# Side-chain changes in a minibinder against a Bacteroidota JAB domain-containing protein

The target was a JAB domain-containing protein from Bacteroidota, possibly just one domain of it.

Target sequence: MNVKLSASQKVKIANASDIYPIMQQILLRENKLRRAQEHFWVVGLNNNNTILFIELISLGASNRVGVDPPEIFRMAIYKLATKVIFVHNHPSGNTDISDPDKSLTKQLMVAGKLLKIKVLDHLIISETDFKSFQEEGIMKKLDKEMTELLKKISIEK

Starting binder sequence: HDDDDDTFDDEAEDIFGNIVDNVRISIRILRRYLPKYKDSDEDSDEYELIESVIEILAEILPEIPRRRR

Here is the predicted structure of the unmutated complex.
């Protein structure tokens, strides 16, 4: 039986460990053929860190080709999300964080900052494991790089 | 006492007030800064980042929900 998100699953999120069980269940509901594809999801949250929505943004052999950043932010605005978490999988089960993953995340963080939508984390998931940019210290590094850039060009917060 | 059944639009205004102005200003600043990286071999990654952010913001700017009527 497929588990669907309900009002009782709109919980306050403190960390990646609160998100992963939900995303793992979504991934495990996929048949074997679809689990062999890369997925990119966006989790939208309010200012109280309550989940408002989880949406599949891209499905295919490479999620980096199919990710459309304006669609992410358009959806967040229309659904009144002020915070987002990105989640994607590698069908291989590899949860290592790649340089293309970091580059995409930084791009989305900068655009999000200027749209007043904070990127809280990015999770790389598999059926059995996950890795969090926040837990690996990568979000802090990217945030510092973003802040330095925006100060250099005189776009202050 | 007036009718206030526009609560959905009011909530969007409360959360995202001035987002259109902020986006427009940010695009203008980013576009002025971008030429300083032209022909620079040092910061091509930063040039590409700024260019990508401009493209995102410019595409979303006309699509931001506005109050109708």
């Amino acid at each position: 039986m497929n588990v669907k998100l309900s009002a009782s699953q709109k919980v306050k999120i403190a960390n990646a460990s609160d998100i992963y069980p939900i995303m793992q269940q979504i991934l495990l509901r996929e048949n074997k053929l679809r689990r062999a594809q890369e997925h990119f999801w966006v989790v939208g949250l309010n200012n109280n860190n309550t989940i408002l929505f989880i949406e599949l943004i891209s499905l295919g052999a490479s999620n980096r080709v199919g990710v459309d950043p304006p669609e992410i932010f358009r959806m967040a605005i229309y659904k009144l999300a002020t915070k987002v978490i990105f989640v994607h999988n590698h069908p291989s089960g590899n949860t290592d964080i790649s340089d293309p993953d970091k580059s995409l995340t930084k791009q989305l963080m900068v655009a999000g900052k200027l749209l007043k939508i904070k990127v809280l984390d990015h999770l790389i998931i598999s059926e059995t494991d996950f890795k969090s940019f926040q837990e690996e210290g990568i979000m802090k590094k990217l945030d510092k790089e973003m802040t330095e850039l925006l100060k250099k060009i005189s776009i202050e917060k | 006492h007036d009718d206030d059944d526009d609560t959905f639009d009011d909530e969007a205004e409360d959360i995202f007030g001035n987002i259109v102005d902020n986006v427009r200003i940010s695009i203008r600043i980013l576009r002025r800064y971008l030429p300083k990286y032209k022909d620079s071999d040092e910061d091509s990654d930063e040039y590409e980042l700024i260019e990508s952010v401009i493209e995102i913001l410019a595409e979303i700017l006309p699509e931001i929900p506005r109050r109708r009527r």

All structures and binding effects described here were predicted by computation, and none is an experimental result.

## Glu63→Arg and Ile64→Ala

Changing the binder's Glu63→Arg and Ile64→Ala made the modelled interaction much weaker than with the starting design, which remained the reference. Glu63, at the end of helix 2, had formed a salt bridge with target Arg74 and a backbone hydrogen bond to target Tyr78. Arginine held no stable contact, perhaps because it brought positive charge toward Arg74. Alanine gave up loop residue Ile64's faint contact with target Ile77, and binder helix 1 lost its packing against target Leu80.

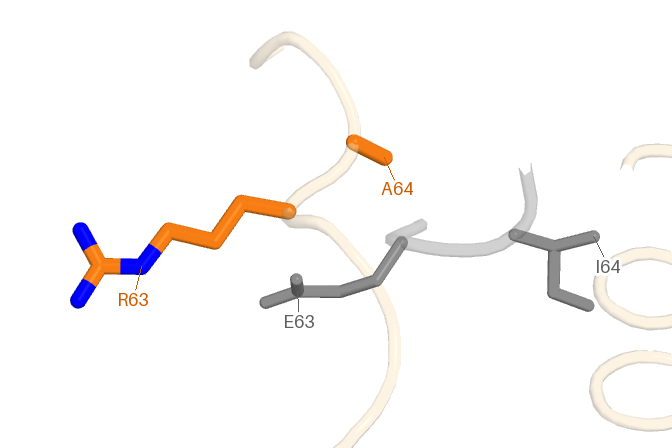
Glu63→Arg and Ile64→Ala with the old binder overlaid on the new pose, old side chains gray and new ones orange; target residues would be blue, but none is near enough to draw. Here and below, any dashes link polar atoms that lie close in one sampled model; the description keeps to bonds found in a majority of the models.

## Tyr33→Gly, Leu49→Val, Glu63→Phe and Ile64→Leu

With Tyr33→Gly, Leu49→Val, Glu63→Phe and Ile64→Leu, predicted affinity was essentially unchanged, so the reference stayed. Gly33 in helix 1 only grazed target Ile153, where tyrosine had packed. Val49 in helix 2 kept target Lys106 and Leu149 but lost Gln107. Phe63 lay against target Arg74 without a salt bridge, and Leu64 remained peripheral. New contacts, including binder Phe8 with target Tyr78, may have offset the losses.

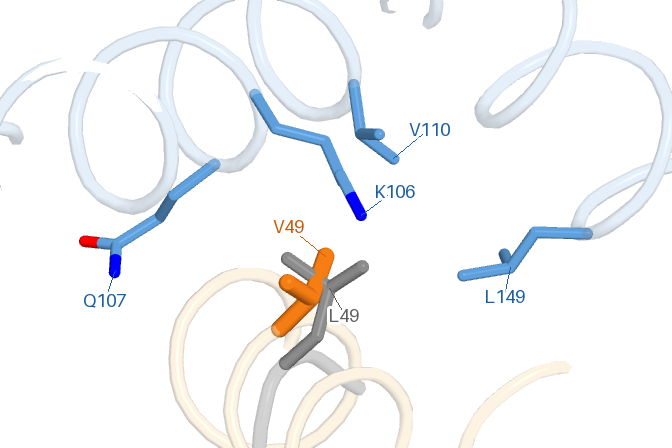
Leu49→Val with target Lys106, Gln107, Val110 and Leu149.

## Val53→Leu and Ile64→Gly

The candidate carrying Val53→Leu and Ile64→Gly was a far poorer predicted binder and was dropped. It could not be placed reliably on the target, so its contacts are unknown. Val53 had sat midway along helix 2 against target Val110 and Ala111. Leucine branches farther from the backbone and may have fitted badly there, though glycine could also have loosened the loop after the helix.

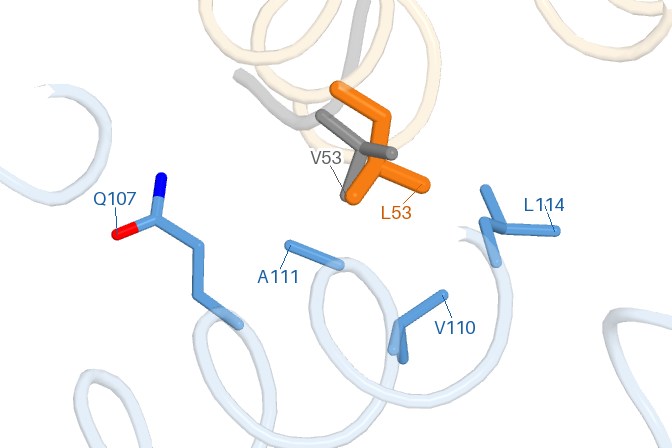
Val53→Leu with target Gln107, Val110, Ala111 and Leu114.

## Glu11→Met, Ser26→Leu, Tyr33→Arg and Pro65→Ile

Together, Glu11→Met, Ser26→Leu, Tyr33→Arg and Pro65→Ile were predicted to impair binding severely, and none was kept. The original residues had rested against target Leu80, Leu114, Ile153 and Tyr78, respectively. Extra bulk at binder position 26 or positive charge near target Lys152 could have been responsible, but no trustworthy complex emerged to test either idea.

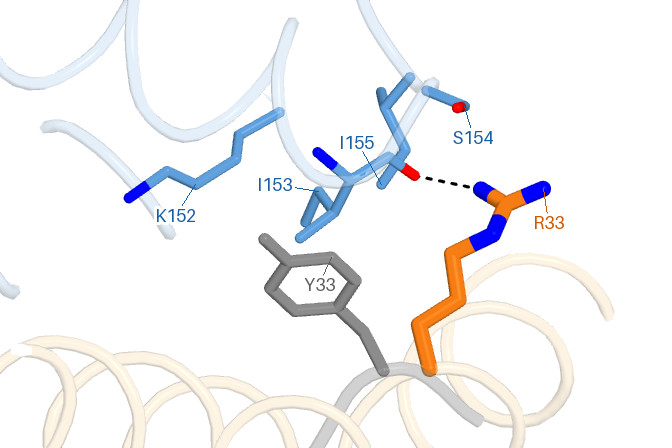
Tyr33→Arg with target Lys152, Ile153, Ser154 and Ile155.

## Val23→Ala, Ile29→Leu, Glu46→Arg and Glu63→Trp

Predicted affinity decreased with Val23→Ala, Ile29→Leu, Glu46→Arg and Glu63→Trp, and the reference stood. At the start of helix 2, Arg46 replaced a salt bridge to target Lys152 with a like-charge pairing, while Trp63 lost hold of target Arg74. In helix 1, Ala23 no longer brushed target Leu114 and Leu115, and Leu29 traded packing on target Ile155 for a glancing contact with Ile153. Both the electrostatic and the hydrophobic losses could have contributed.

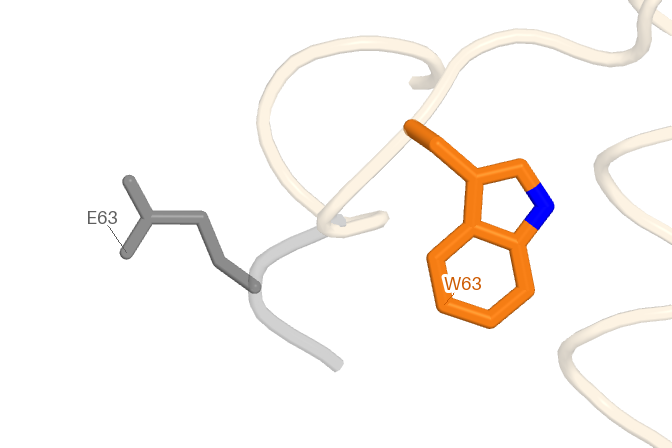
Glu63→Trp with the old binder overlaid on the new pose and no target residue near enough to draw.

## Ala12→Val, Tyr33→Phe, Ile50→Gly and Ile60→Val

The modelled interaction got weaker with Ala12→Val, Tyr33→Phe, Ile50→Gly and Ile60→Val, so this set was discarded. Val12, like alanine, only skimmed target Leu80, and Phe33 made little contact with target Ile153. Val60 in helix 2 met target Pro70 instead of Phe73, Arg74 and Leu115. Gly50 lost isoleucine's packing on target Leu149. Since glycine also tends to destabilize helices, it was a plausible cause, though not an isolated one.

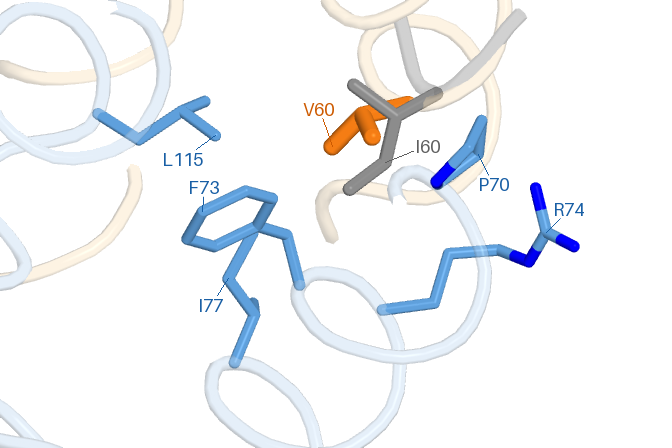
Ile60→Val with target Pro70, Phe73, Arg74, Ile77 and Leu115.

## Ala12→Gly, Tyr37→Phe, Glu46→Arg and Ile60→Arg

Combining Ala12→Gly, Tyr37→Phe, Glu46→Arg and Ile60→Arg sharply decreased predicted affinity, and the reference was retained. The binding mode was too uncertain to interpret. Chemically, the changes removed the hydroxyl and carboxylate that had engaged target Lys152 and put glycine into helix 1. Arg60 also brought positive charge to a largely hydrophobic site beside target Arg74, a likely mismatch.

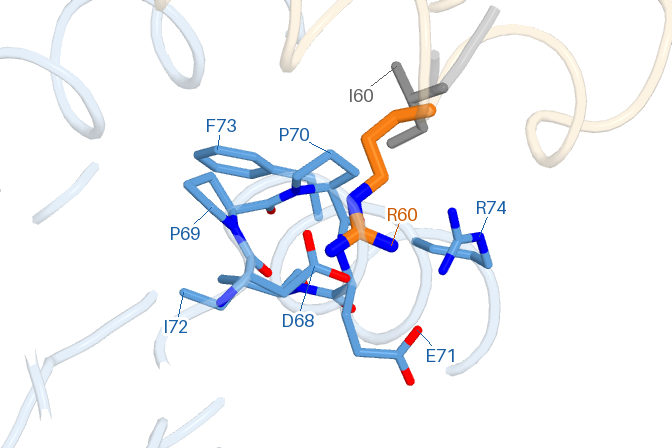
Ile60→Arg overlaid on the earlier design's pose, with target residues Asp68 through Arg74.

## Phe16→Ile and Leu49→Trp

Phe16→Ile with Leu49→Trp gave a much poorer predicted binder, which was not carried forward. Phe16 in helix 1 had spanned target Ile77, Leu80, Thr82 and Ile117, while Leu49 lay among target Lys106, Gln107 and Leu149. Isoleucine may have been too short for the first site, or tryptophan too bulky for the second. Without a dependable pose, both remained guesses.

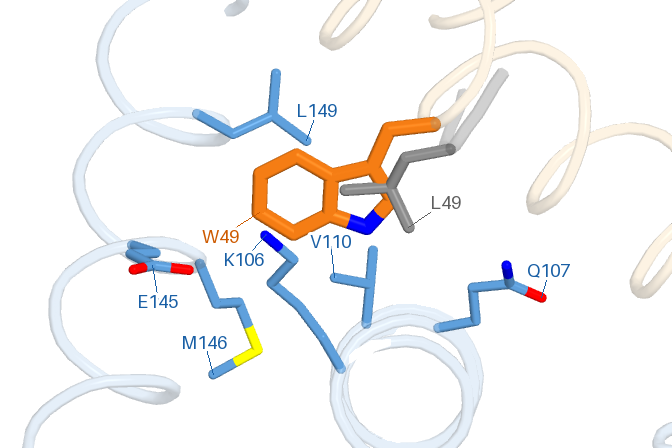
Leu49→Trp with target Lys106, Gln107, Val110, Glu145, Met146 and Leu149.

## Asn22→Lys and Ile60→Val

Predicted affinity increased with Asn22→Lys and Ile60→Val, and this candidate became the reference. Val60 kept target Phe73 and Leu115 and exchanged Arg74 for Pro70, a fuller fit than it had shown alongside Gly50. Binder Ile19 gained packing on target Lys116, as did binder Leu30 on target Ile153.

The contacts did not fully explain the gain. Lys22 in helix 1 gave up a hydrogen bond to the backbone of target Leu114 and sat near the like-charged target Lys116, while binder Glu63 lost its salt bridge. Better hydrophobic seating may have outweighed these costs, but neither change could be credited alone.

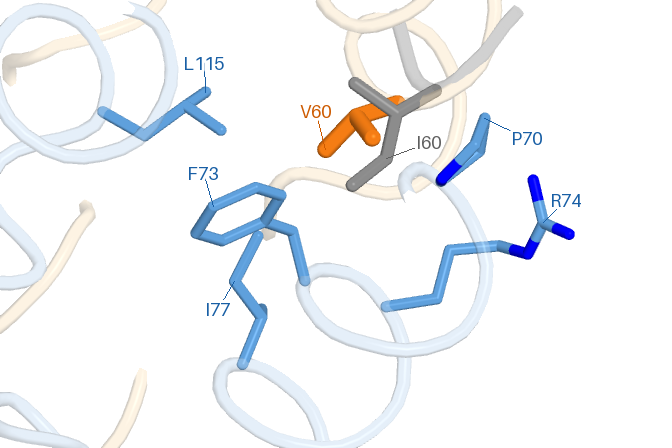
Ile60→Val with target Pro70, Phe73, Arg74, Ile77 and Leu115.

## Glu46→Asp and Leu49→Ser

Glu46→Asp and Leu49→Ser weakened the modelled interaction relative to the new reference and were rejected. Asp46 kept the salt bridge to target Lys152 and added another to target Lys106, and binder Asp43 also paired with Lys152. However, Leu49 had covered target Lys106, Gln107, Val110 and Leu149, whereas serine only brushed Lys106 and Gln107. The added charge pairs apparently could not replace that nonpolar packing.

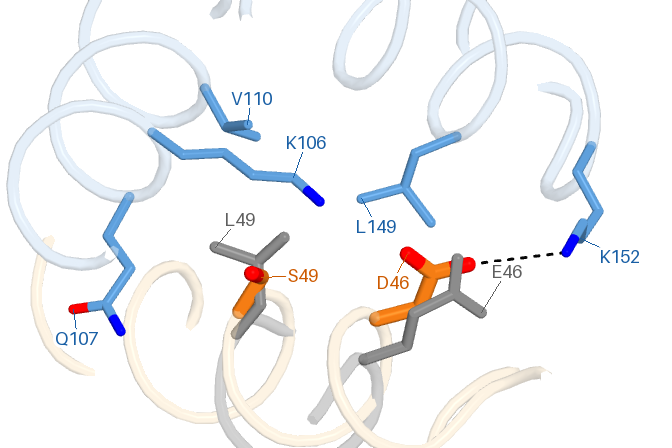
Glu46→Asp and Leu49→Ser with target Lys106, Gln107, Val110, Leu149 and Lys152.

## Asp4→Gln, Ile19→Thr, Tyr33→Glu and Glu63→Asp

The set Asp4→Gln, Ile19→Thr, Tyr33→Glu and Glu63→Asp was predicted to improve binding, and all four changes entered the reference. The shorter Asp63 restored the salt bridge to target Arg74. Glu33 still packed on target Ile153, showing that this contact needed no aromatic ring. Thr19 retained target Leu115 but lost Lys116, and position 4 stayed off the interface.

Elsewhere, binder Phe8 gained target Leu80 and binder Tyr37 gained target Ile153, while binder Glu46 lost its salt bridge. The pairing with Arg74 may have helped, although its contribution was not separated from the rest.

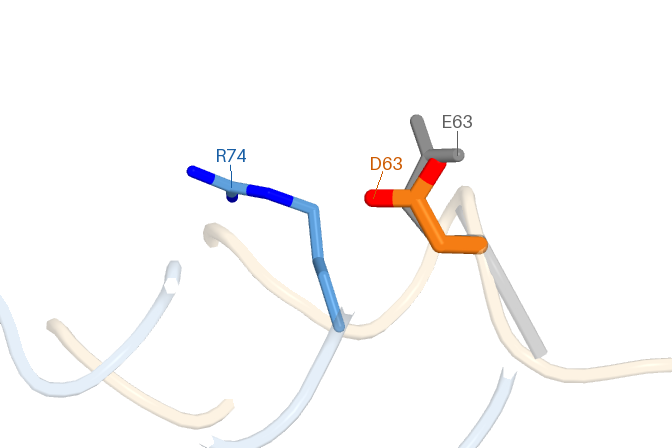
Glu63→Asp with target Arg74.

## Ala12→Arg, Leu30→Ile, Glu46→Val and Ile56→Ala

A large decrease in predicted affinity followed Ala12→Arg, Leu30→Ile, Glu46→Val and Ile56→Ala, so the reference was kept. Arg12, Ile30 and Val46 all found packing partners, in target Leu80, Ile155 and Leu149, respectively. But Ile56, central in helix 2, had reached target Pro69, Phe73, Gln107 and Ala111, and alanine met only Pro70. Binder Leu49 and Val60 lost contacts too, suggesting that the helix had become less well seated.

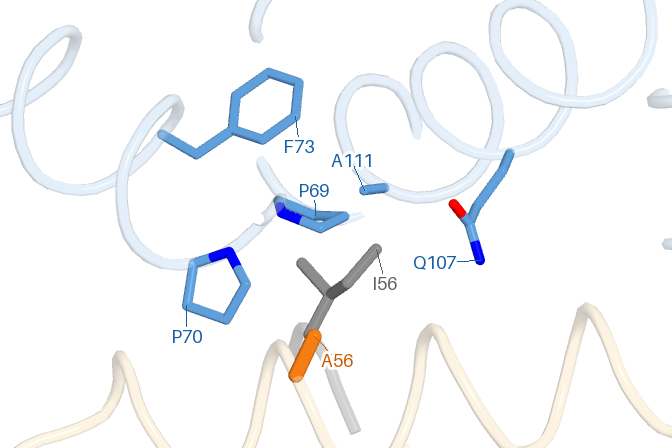
Ile56→Ala with target Pro69, Pro70, Phe73, Gln107 and Ala111.

## Phe8→Met, Ile15→Tyr, Ser26→Ala and Val53→Ile

Phe8→Met, Ile15→Tyr, Ser26→Ala and Val53→Ile left the modelled interaction about as strong as before and were not adopted. In helix 1, Met8 lost target Tyr78, Tyr15 exchanged target Leu80 for packing and hydrogen bonds with target Lys116, and Ala26 only grazed target Leu114 and Ile155. Ile53 kept target Val110 and Ala111 and added Gln107. Unlike the leucine tried earlier, it shares valine's branching next to the backbone, which may explain why it was accommodated.

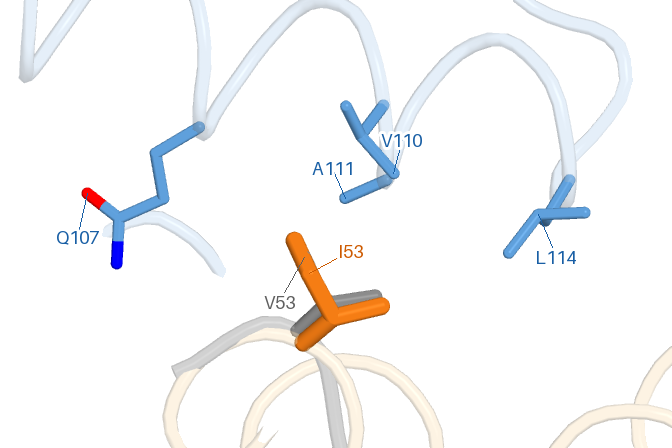
Val53→Ile with target Gln107, Val110, Ala111 and Leu114.

## Arg24→Glu and Ile56→Thr

Predicted affinity held roughly steady with Arg24→Glu and Ile56→Thr, and the reference did not change. Neither residue at position 24 engaged the target. Thr56 preserved packing on target Pro69, Phe73 and Ala111, swapping Gln107 for Pro70. Compared with the alanine candidate, this suggested that branched bulk mattered more here than a wholly nonpolar side chain.

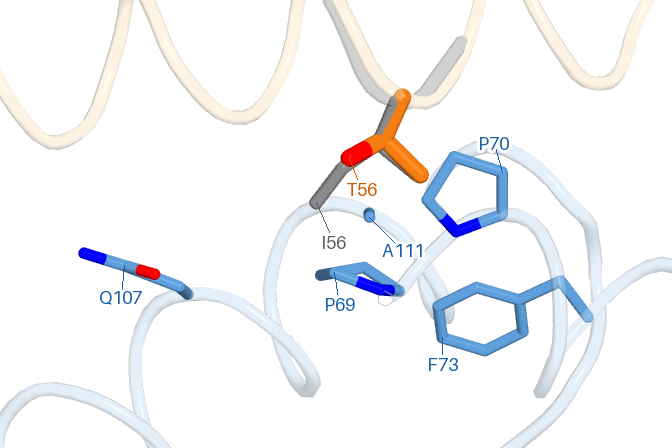
Ile56→Thr with target Pro69, Pro70, Phe73, Gln107 and Ala111.

## Ser26→Ala and Ser40→Asp

Ser26→Ala with Ser40→Asp had no clear effect on predicted binding, so neither was retained. Alanine packed against target Leu114 as serine had, implying that the hydroxyl was dispensable. Position 40, in the loop between the binder's helices, made no lasting target contact with either side chain.

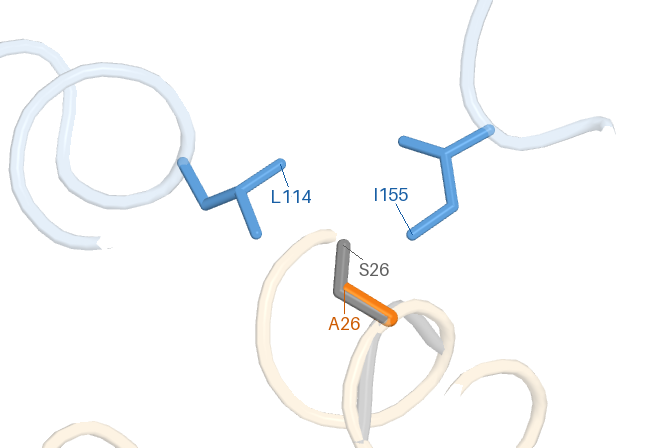
Ser26→Ala with target Leu114 and Ile155.

## Lys22→Phe, Leu49→Met, Ile50→Val and Leu57→Phe

With Lys22→Phe, Leu49→Met, Ile50→Val and Leu57→Phe, the modelled interaction got much weaker, and the reference stayed in place. Phe22 gained packing on target Leu114, and Phe57 added target Ala111 to leucine's contacts with Leu114 and Leu115. Yet Met49 and Val50 both lost target Leu149, binder Val53 lost target Ala111, and binder Val60 lost target Phe73 and Leu115. The larger ring at position 57 may have propped helix 2 away from the surface.

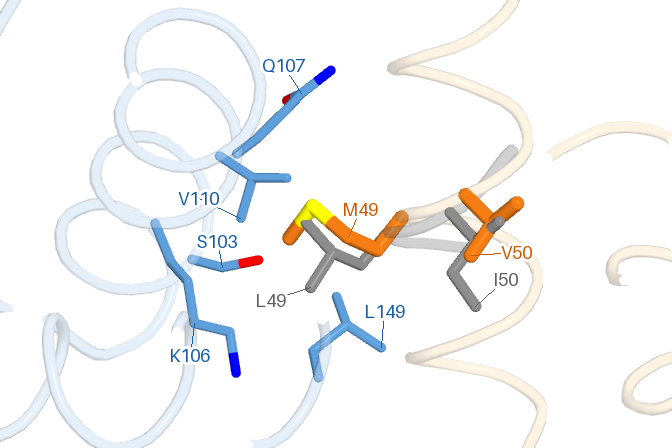
Leu49→Met and Ile50→Val with target Ser103, Lys106, Gln107, Val110 and Leu149.

## The final design and what the target asks of a binder

The best design carried Asp4→Gln, Ile19→Thr, Asn22→Lys, Tyr33→Glu, Ile60→Val and Glu63→Asp. It was a better predicted binder than the starting design, with a confidently modelled interface.

Final binder sequence: HDDQDDTFDDEAEDIFGNTVDKVRISIRILRRELPKYKDSDEDSDEYELIESVIEILAEVLPDIPRRRR

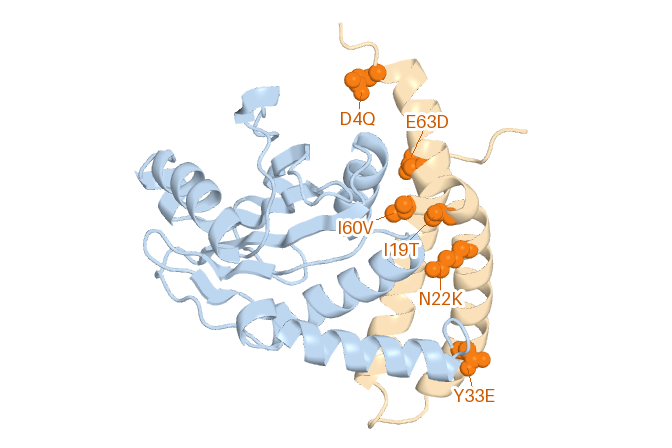
The whole final complex, with the target pale blue, the binder pale orange and the side chains that differ from the start as orange spheres.

Because changes always came in groups, the preferences at individual positions are inferences. Above all, the predictions favored medium-sized, mostly aliphatic side chains along binder helix 2. These were leucine or valine at 49 and isoleucine at 50 against target Leu149, valine or isoleucine at 53 on target Val110 and Ala111, and leucine at 57 on target Leu114 and Leu115. Target Phe73 was covered by isoleucine or threonine at binder position 56 and valine at 60.

Helix 1 supplied the flanking contacts, with binder Phe8, Ile15 and Phe16 along target Ile77, Tyr78, Leu80 and Ile117, and binder Ile29 and Leu30 on target Ile155. The predictions favored a small residue at binder position 26 and tolerated polar ones at 19 and 33. Aspartate at 63 suited target Arg74, although that salt bridge was not essential.

Predicted binding was poorer in candidates that put arginine at binder positions 33, 46, 60 or 63, near the target's basic residues. It also fell in those with very small residues at 49, 50, 56 or 64, or with larger aromatics at 49 or 57. The predictions therefore favor preserving the close fit of helix 2 before adding charge pairs around its edges.